Researcher: The binder covers a surface of helices, loops and a little strand, with both hydrophobic and charged side chains, on a HAD hydrolase family protein from Bacteroidota.

Target sequence: MSFFKDGITVVKAFLFDVDGVLSMDVSPLDGDGDPVRTANIKDGYAIRRALSAGYAVGIITGGTQKRVELRYRKLGVRHFYDNTQDKTVCLDDFLKKTGLDQDHILYMGDDLPDFPVMTRVGIPACPADAVPEIKAVARYVSDRKGGHGCVRDVIEQVMRAQDQWTPIPGSPNQAF

The starting two-helix, 64-residue minibinder: MSEEEERFLSIVLGIATERLARAYERYVESGGEDPFARAVLEEALRDFARKLARKLRLEEEARR

Modelled complex:
Amino acid sequence: MSFFKDGITVVKAFLFDVDGVLSMDVSPLDGDGDPVRTANIKDGYAIRRALSAGYAVGIITGGTQKRVELRYRKLGVRHFYDNTQDKTVCLDDFLKKTGLDQDHILYMGDDLPDFPVMTRVGIPACPADAVPEIKAVARYVSDRKGGHGCVRDVIEQVMRAQDQWTPIPGSPNQAF
Amino acid sequence: MSEEEERFLSIVLGIATERLARAYERYVESGGEDPFARAVLEEALRDFARKLARKLRLEEEARR
Repeated sequence: MSFFKDGITVVKAFLFDVDGVLSMDVSPLDGDGDPVRTANIKDGYAIRRALSAGYAVGIITGGTQKRVELRYRKLGVRHFYDNTQDKTVCLDDFLKKTGLDQDHILYMGDDLPDFPVMTRVGIPACPADAVPEIKAVARYVSDRKGGHGCVRDVIEQVMRAQDQWTPIPGSPNQAF
Repeated sequence: MSEEEERFLSIVLGIATERLARAYERYVESGGEDPFARAVLEEALRDFARKLARKLRLEEEARR
């Protein structure tokens, strides 16, 4: 029996890794030798919809990229954590700032630095190409690869299960 | 207790139970030799215990 659909009614917040989740894990290098991060437009729409509906959204990344921070703050993400070697510190701060129980969090990660967070949150999720250790602790494995719509996939599924995804005519966030 | 809070706790305890069972199976299959399997098991056990304790406390409060 799959608990994913039954369990996602508890989700009140989303927390995402960048590399291999919001961004592709293969990309050109920039002038400093760092991977150029990518952005998926459909993920961006889903993040805006989640924020508009009252979900909390946060991002935790080990890397530092000013353009990534700029993009997600422009979408309305207020909880952006970068340059971390311990993502659980960021999770603790996110819980403190939102007042949420960790069982209300869906976290999507793809690699071993995500493991400690994924053993704690209520709904650990990962993209199709996550490493085996992460797939083993994920409650949901998206059929989309990292950077290729796995973020929109989980946001849309949660919001549909909570009857919050279908646009209501006249809402600014539902002009489409 | 509201029915919504009872449903929430039932769902999260069910998730914790499945997580613990799966973690234990993987730990046994590794013969206790995989540090990741052990770490997953230890966290699953703590999570289950926390959720069960919360459920039992709320049931006790509901009895008055």

Modeller: Every structure and change in binding here is a prediction, not a measurement. Each variant mutates the best binder so far, the reference, and is compared with it. Mutations carry forward only when a variant beats the reference.

Researcher: True or false: phenylalanine 8 to arginine with isoleucine 15 to valine would outperform the reference.

Modeller: False, it is predicted to do far worse. Binder Phe8 rests against target Val10, Asp103 and His104, and binder Ile15 against target Arg139. The variant cannot be placed reliably. Lost packing may be why, but neither mutation is isolated.

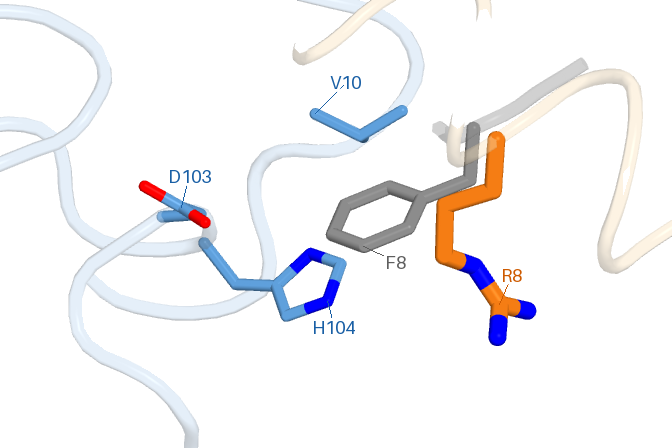
Phenylalanine 8 to arginine, with the old side chain gray, the new one orange, and target Val10, Asp103 and His104 blue. Here and below, any dashes link polar atoms that lie close in one sampled model; the discussion ignores those that don't recur across predictions.

Researcher: So if I introduce arginine 26 to glutamine and lysine 51 to valine, does binding go down?

Modeller: Yes, predicted binding drops steeply. Binder Arg26 touches target Ala136, and binder Lys51 forms a salt bridge with target Asp103. Valine cannot pair with that charge, which may matter, though the variant's placement is uncertain.

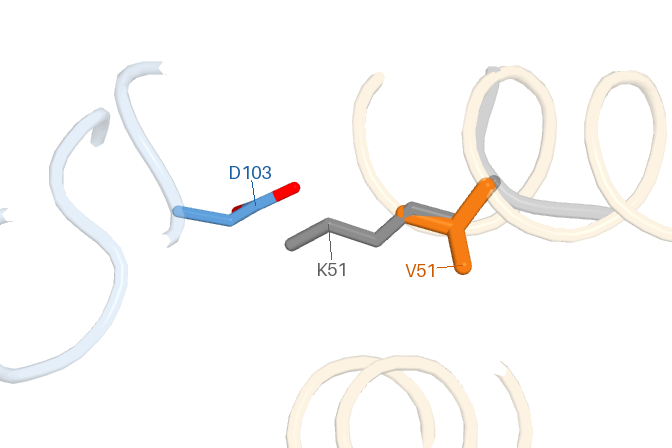
Lysine 51 to valine, overlaid on the reference pose beside target Asp103.

Researcher: If valine 40 to alanine and lysine 51 to tyrosine were made, would binding suffer?

Modeller: Yes, modelled binding suffers badly, and no dependable arrangement emerges. Alanine probably covers less of target Phe115 and Val137 than valine does, while tyrosine lacks the charge that pairs with target Asp103.

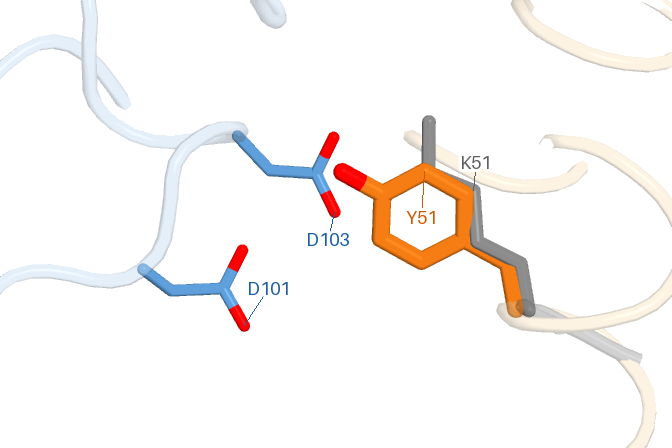
Lysine 51 to tyrosine, overlaid on the reference pose near target Asp101 and Asp103.

Researcher: True or false: arginine 19 to proline would beat the reference.

Modeller: False, its computed binding is far weaker, with no clear docking position. Binder Arg19 hydrogen-bonds to the backbone of target Val121 and Gly122. Proline cannot donate those bonds and probably distorts the first helix too.

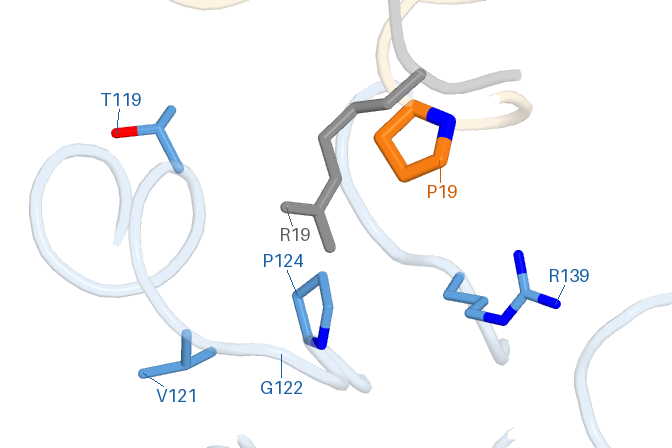
Arginine 19 to proline, overlaid on the reference pose near target Val121 and Gly122.

Researcher: If I introduce isoleucine 15 to aspartate, arginine 19 to methionine and arginine 54 to threonine, does binding go down?

Modeller: Yes, it is predicted to drop sharply. The old residues respectively touch target Arg139, bond to the target backbone and graze target Asp101. New contacts are uncertain, though methionine's side chain cannot replace arginine's hydrogen bonds.

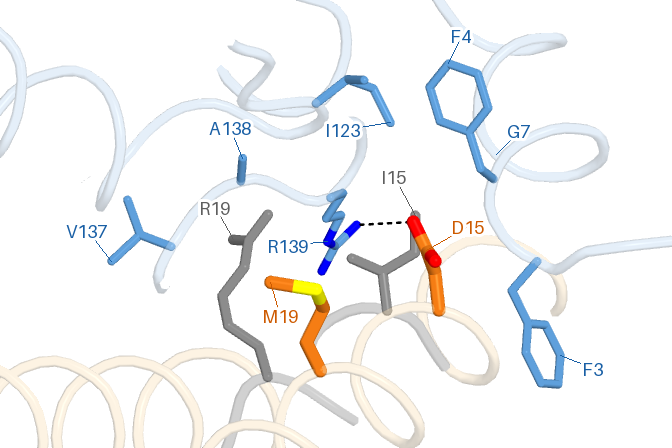
Arginine 19 to methionine and isoleucine 15 to aspartate, with target Gly7, Ile123 and Arg139.

Researcher: If valine 12 to lysine were made, would binding suffer?

Modeller: No, it is expected to hold steady. Lysine keeps valine's contact with target Asp103, adding a salt bridge to target Asp101 and a hydrogen bond to target His104. Meanwhile binder Phe8 leaves Asp103, so gains and losses may cancel.

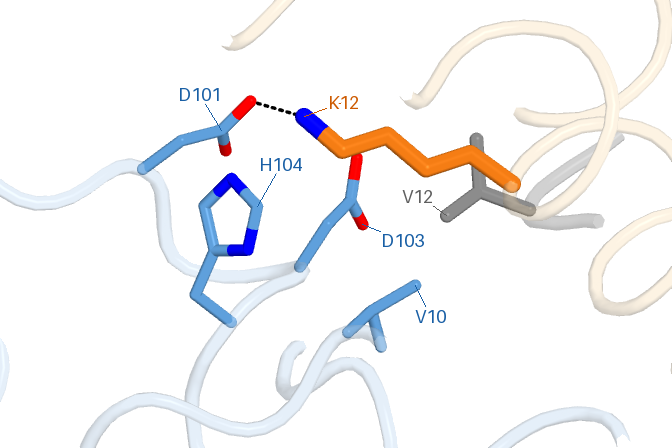
Valine 12 to lysine, with target Asp101, Asp103 and His104.

Researcher: True or false: isoleucine 15 to arginine with arginine 50 to methionine would outperform the reference.

Modeller: False, the prediction is a tie. Binder Arg15 trades packing against target Arg139 for hydrogen bonds to the backbone of target Gly7 and Asp103, plus a salt bridge to the latter. Binder Arg22 now nears the like-charged Arg139, a possible offset. Position 50 makes no lasting contact either way.

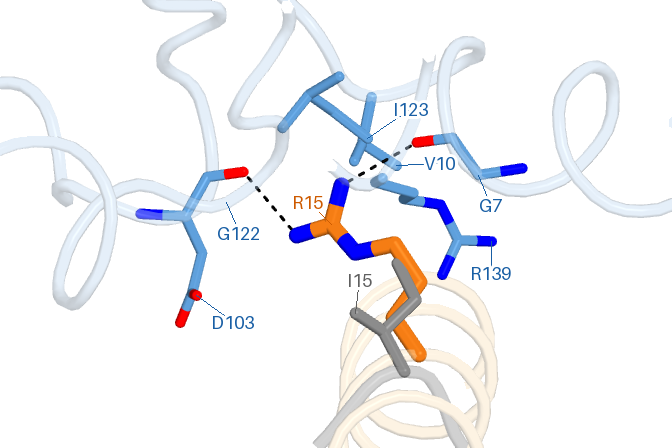
Isoleucine 15 to arginine, with target Gly7, Asp103 and Arg139.

Researcher: So with phenylalanine 8 to alanine, valine 40 to tyrosine and glutamate 43 to aspartate, does binding go down?

Modeller: Yes, modelled binding drops, and the placement is unreliable. Alanine removes the ring beside target Val10, tyrosine might crowd target Phe115, and aspartate shortens a side chain that only brushes target Thr119. Their effects cannot be separated.

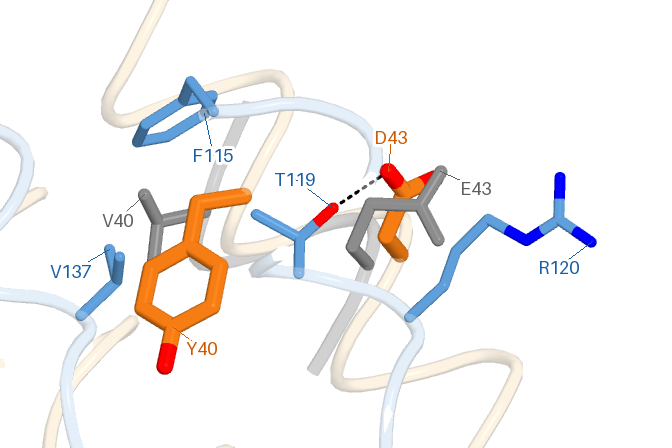
Valine 40 to tyrosine and glutamate 43 to aspartate, with target Phe115, Thr119 and Val137.

Researcher: Would binding suffer with arginine 19 to phenylalanine and arginine 22 to alanine?

Modeller: Yes, predicted binding suffers greatly, leaving no trustworthy complex. Binder Arg22 only skims target Ala136 and Ala138, so losing binder Arg19's bonds to the target backbone seems the likelier cause.

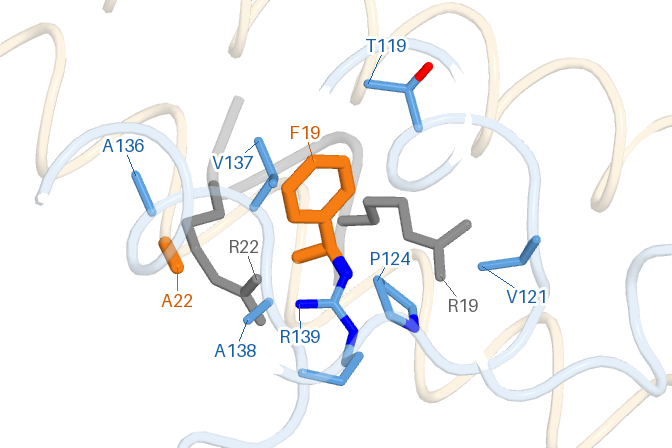
Arginine 19 to phenylalanine and arginine 22 to alanine, with target Val121, Ala136 and Ala138.

Researcher: True or false: phenylalanine 8 to glutamate, glutamate 18 to phenylalanine and arginine 19 to histidine would together beat the reference.

Modeller: False, they are predicted to underperform. Binder Glu18 originally lies against target Phe3, and the new contacts are unresolved. Plausibly, glutamate is a poor partner for target Val10, and histidine lacks arginine's reach to the target backbone.

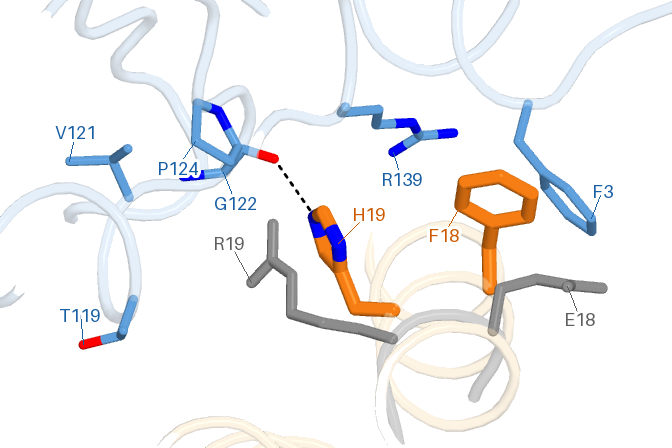
Arginine 19 to histidine and glutamate 18 to phenylalanine, with target Phe3, Val121 and Gly122.

Researcher: If I introduce isoleucine 11 to valine, does binding go down?

Modeller: No, computed binding holds steady. Both branched hydrophobic side chains meet target Val10, so the extra carbon appears dispensable. The starting design remains the reference.

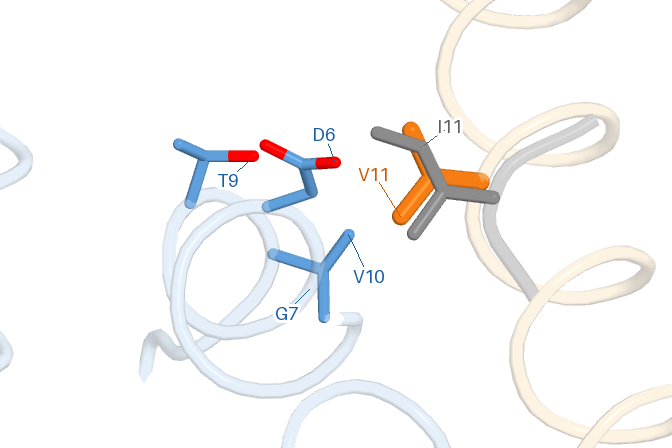
Isoleucine 11 to valine, with target Gly7 and Val10.

Researcher: If alanine 39 to isoleucine were made, would binding suffer?

Modeller: No, predicted binding actually improves. Alanine has no consistent target contact, whereas isoleucine reaches from the second helix to target Phe115, probably burying more of its ring. This becomes the reference.

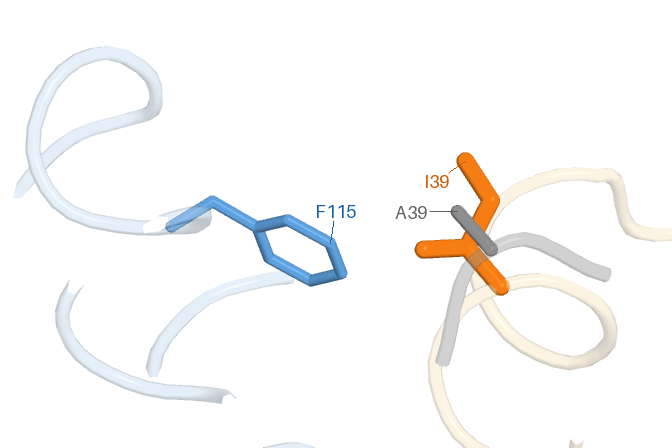
Alanine 39 to isoleucine, with target Phe115.

Researcher: True or false: isoleucine 15 to asparagine, aspartate 47 to tyrosine and glutamate 60 to alanine would outperform that reference.

Modeller: True, by a large predicted margin, and all three carry forward. Where isoleucine leans on target Arg139, asparagine hydrogen-bonds to it and to the backbone of target Gly7. Binder Tyr47 replaces a likely repulsion from target Asp103 with a hydrogen bond, while position 60 stays off the interface. Binder Arg22 also gains a bond to Arg139's backbone. This variant alone cannot apportion credit.

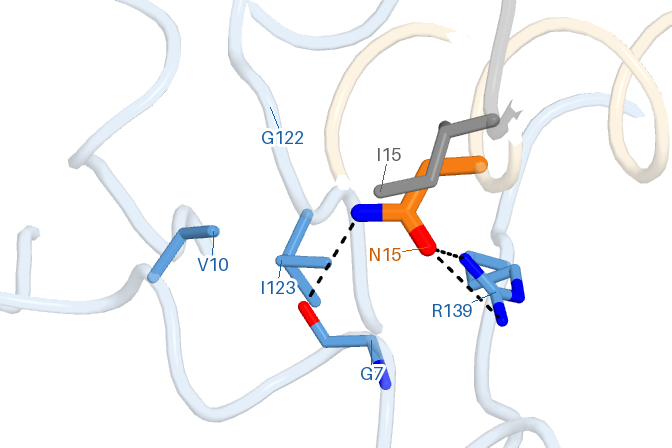
Isoleucine 15 to asparagine, with target Gly7 and Arg139.

Researcher: So if I revert asparagine 15 to isoleucine, does binding go down?

Modeller: Yes, modelled binding falls a long way. Isoleucine touches target Gly7 but loses asparagine's hydrogen bonds, and binder Arg22 releases the backbone of target Arg139. This isolates binder Asn15 as important. Since the earlier variant with arginine here also bonds to Gly7 yet only ties, being compact as well as polar may matter.

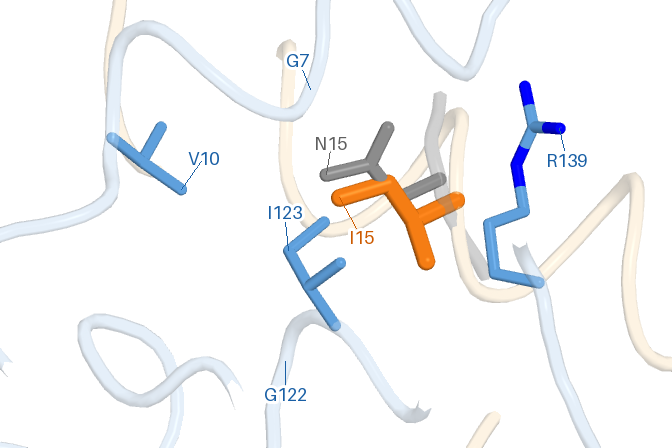
Asparagine 15 to isoleucine, with target Gly7 and Arg139.

Researcher: Would binding suffer with valine 40 to methionine and tyrosine 47 to glutamate?

Modeller: Yes, it is expected to suffer severely. Methionine keeps valine's contacts with target Phe115 and Ala136 and adds target Val137. Glutamate, however, loses the hydrogen bond to target Asp103 and returns negative charge to that area. That is the likelier cause, although methionine is not cleared.

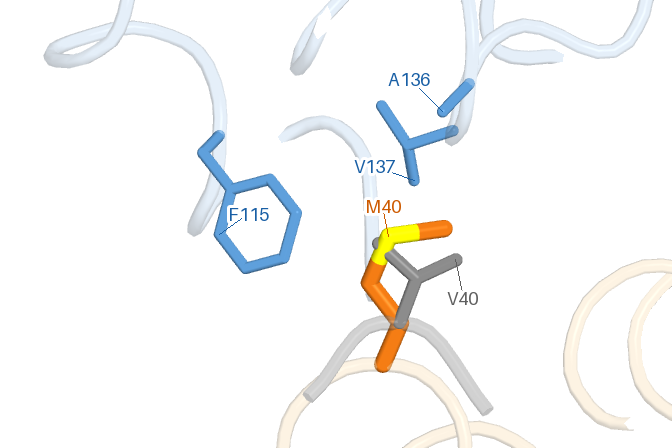
Valine 40 to methionine, with target Phe115, Ala136 and Val137.

Researcher: True or false: glycine 14 to glutamate with alanine 37 to leucine would beat the reference.

Modeller: True, it is predicted to bind better and becomes the reference. The contacts hardly explain it: neither old residue engages the target, leucine merely grazes target Ala136, and binder Asn15 loses its bond to target Arg139. Glutamate finds no target partner, though replacing glycine might steady the helix.

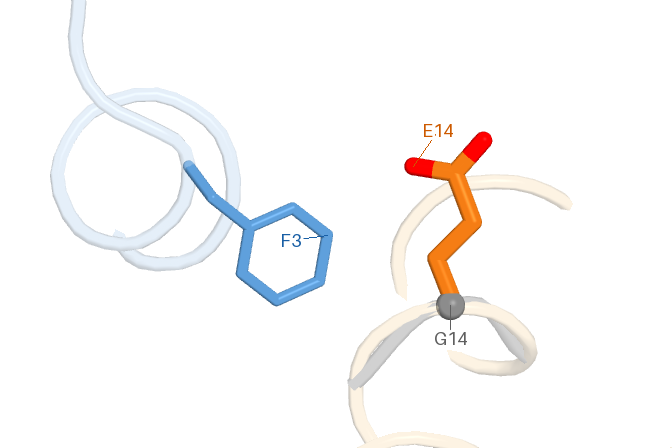
Glycine 14 to glutamate, with target Phe3.

Researcher: If I introduce phenylalanine 8 to methionine and arginine 22 to lysine, does binding go down?

Modeller: Yes, computed binding drops. The ring spans target Val10, Asp101, Asp103 and His104, whereas methionine retains only Val10. Lysine loses arginine's bond to the backbone of target Arg139. Preserving hydrophobicity and charge is apparently not enough.

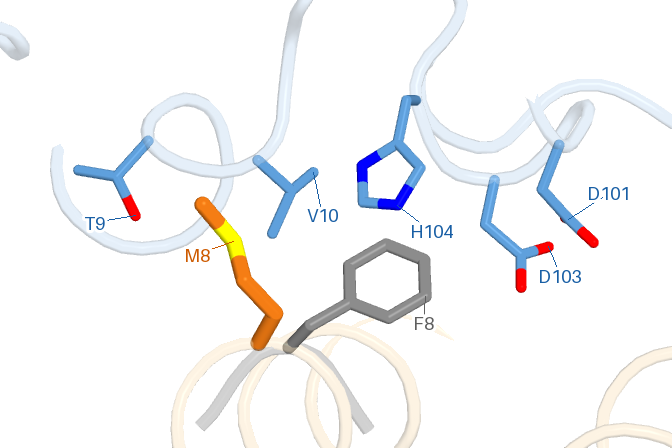
Phenylalanine 8 to methionine, with target Val10, Asp101, Asp103 and His104.

Researcher: If glutamate 18 to methionine and arginine 54 to aspartate were made, would binding suffer?

Modeller: Yes, predicted binding suffers heavily. In this reference, salt bridges join binder Glu18 to target Arg139, and binder Arg54 to target Asp101 and Asp103. Methionine keeps only the contact with target Phe3, and aspartate has no stable partner, so lost charge pairing probably explains it.

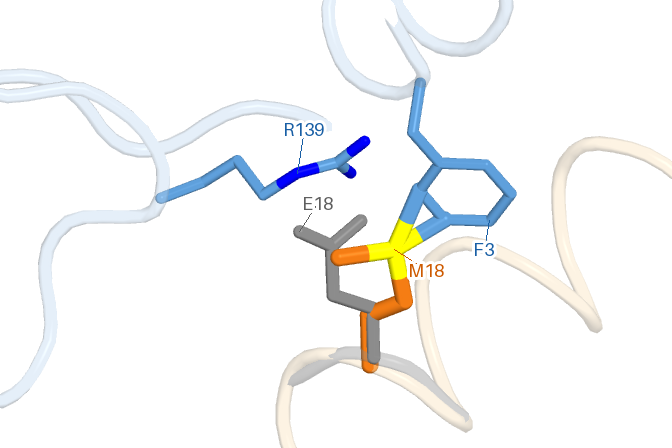
Glutamate 18 to methionine, with target Phe3 and Arg139.

Researcher: Which design is best overall?

Modeller: The binder carrying Glu14, Asn15, Leu37, Ile39, Tyr47 and Ala60. It has a confidently modelled interface and is predicted to bind far better than the start.

Its sequence: MSEEEERFLSIVLENATERLARAYERYVESGGEDPFLRIVLEEALRYFARKLARKLRLEAEARR

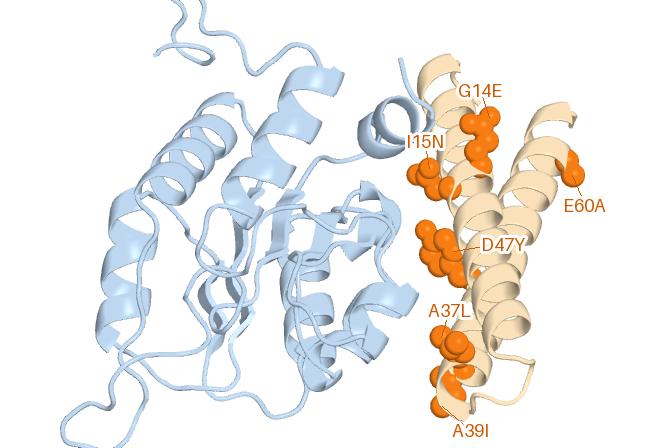
The final complex, with the target pale blue, the binder pale orange and side chains that differ from the start as orange spheres.

Researcher: What does this target want from a binder?

Modeller: Most directly, the predictions favor a compact, neutral hydrogen-bonding asparagine at binder position 15, facing target Gly7, and a hydrophobic isoleucine at 39, joining binder Phe36 and Val40 around target Phe115. They also favor arginine at 19, reaching the target backbone at Val121 and Gly122.

Combined mutations suggest keeping an aromatic ring at binder position 8, and glutamate at 18 and arginine at 22 toward target Arg139. The target's acidic Asp101 and Asp103 patch appears to prefer a neutral hydrogen-bond donor at binder position 47 and positive charges at 51 and 54. Position 11 tolerates valine, and 12 lysine.

The predictions disfavor proline at 19, acidic side chains facing that patch, and trimming the side chains at 8 or 40.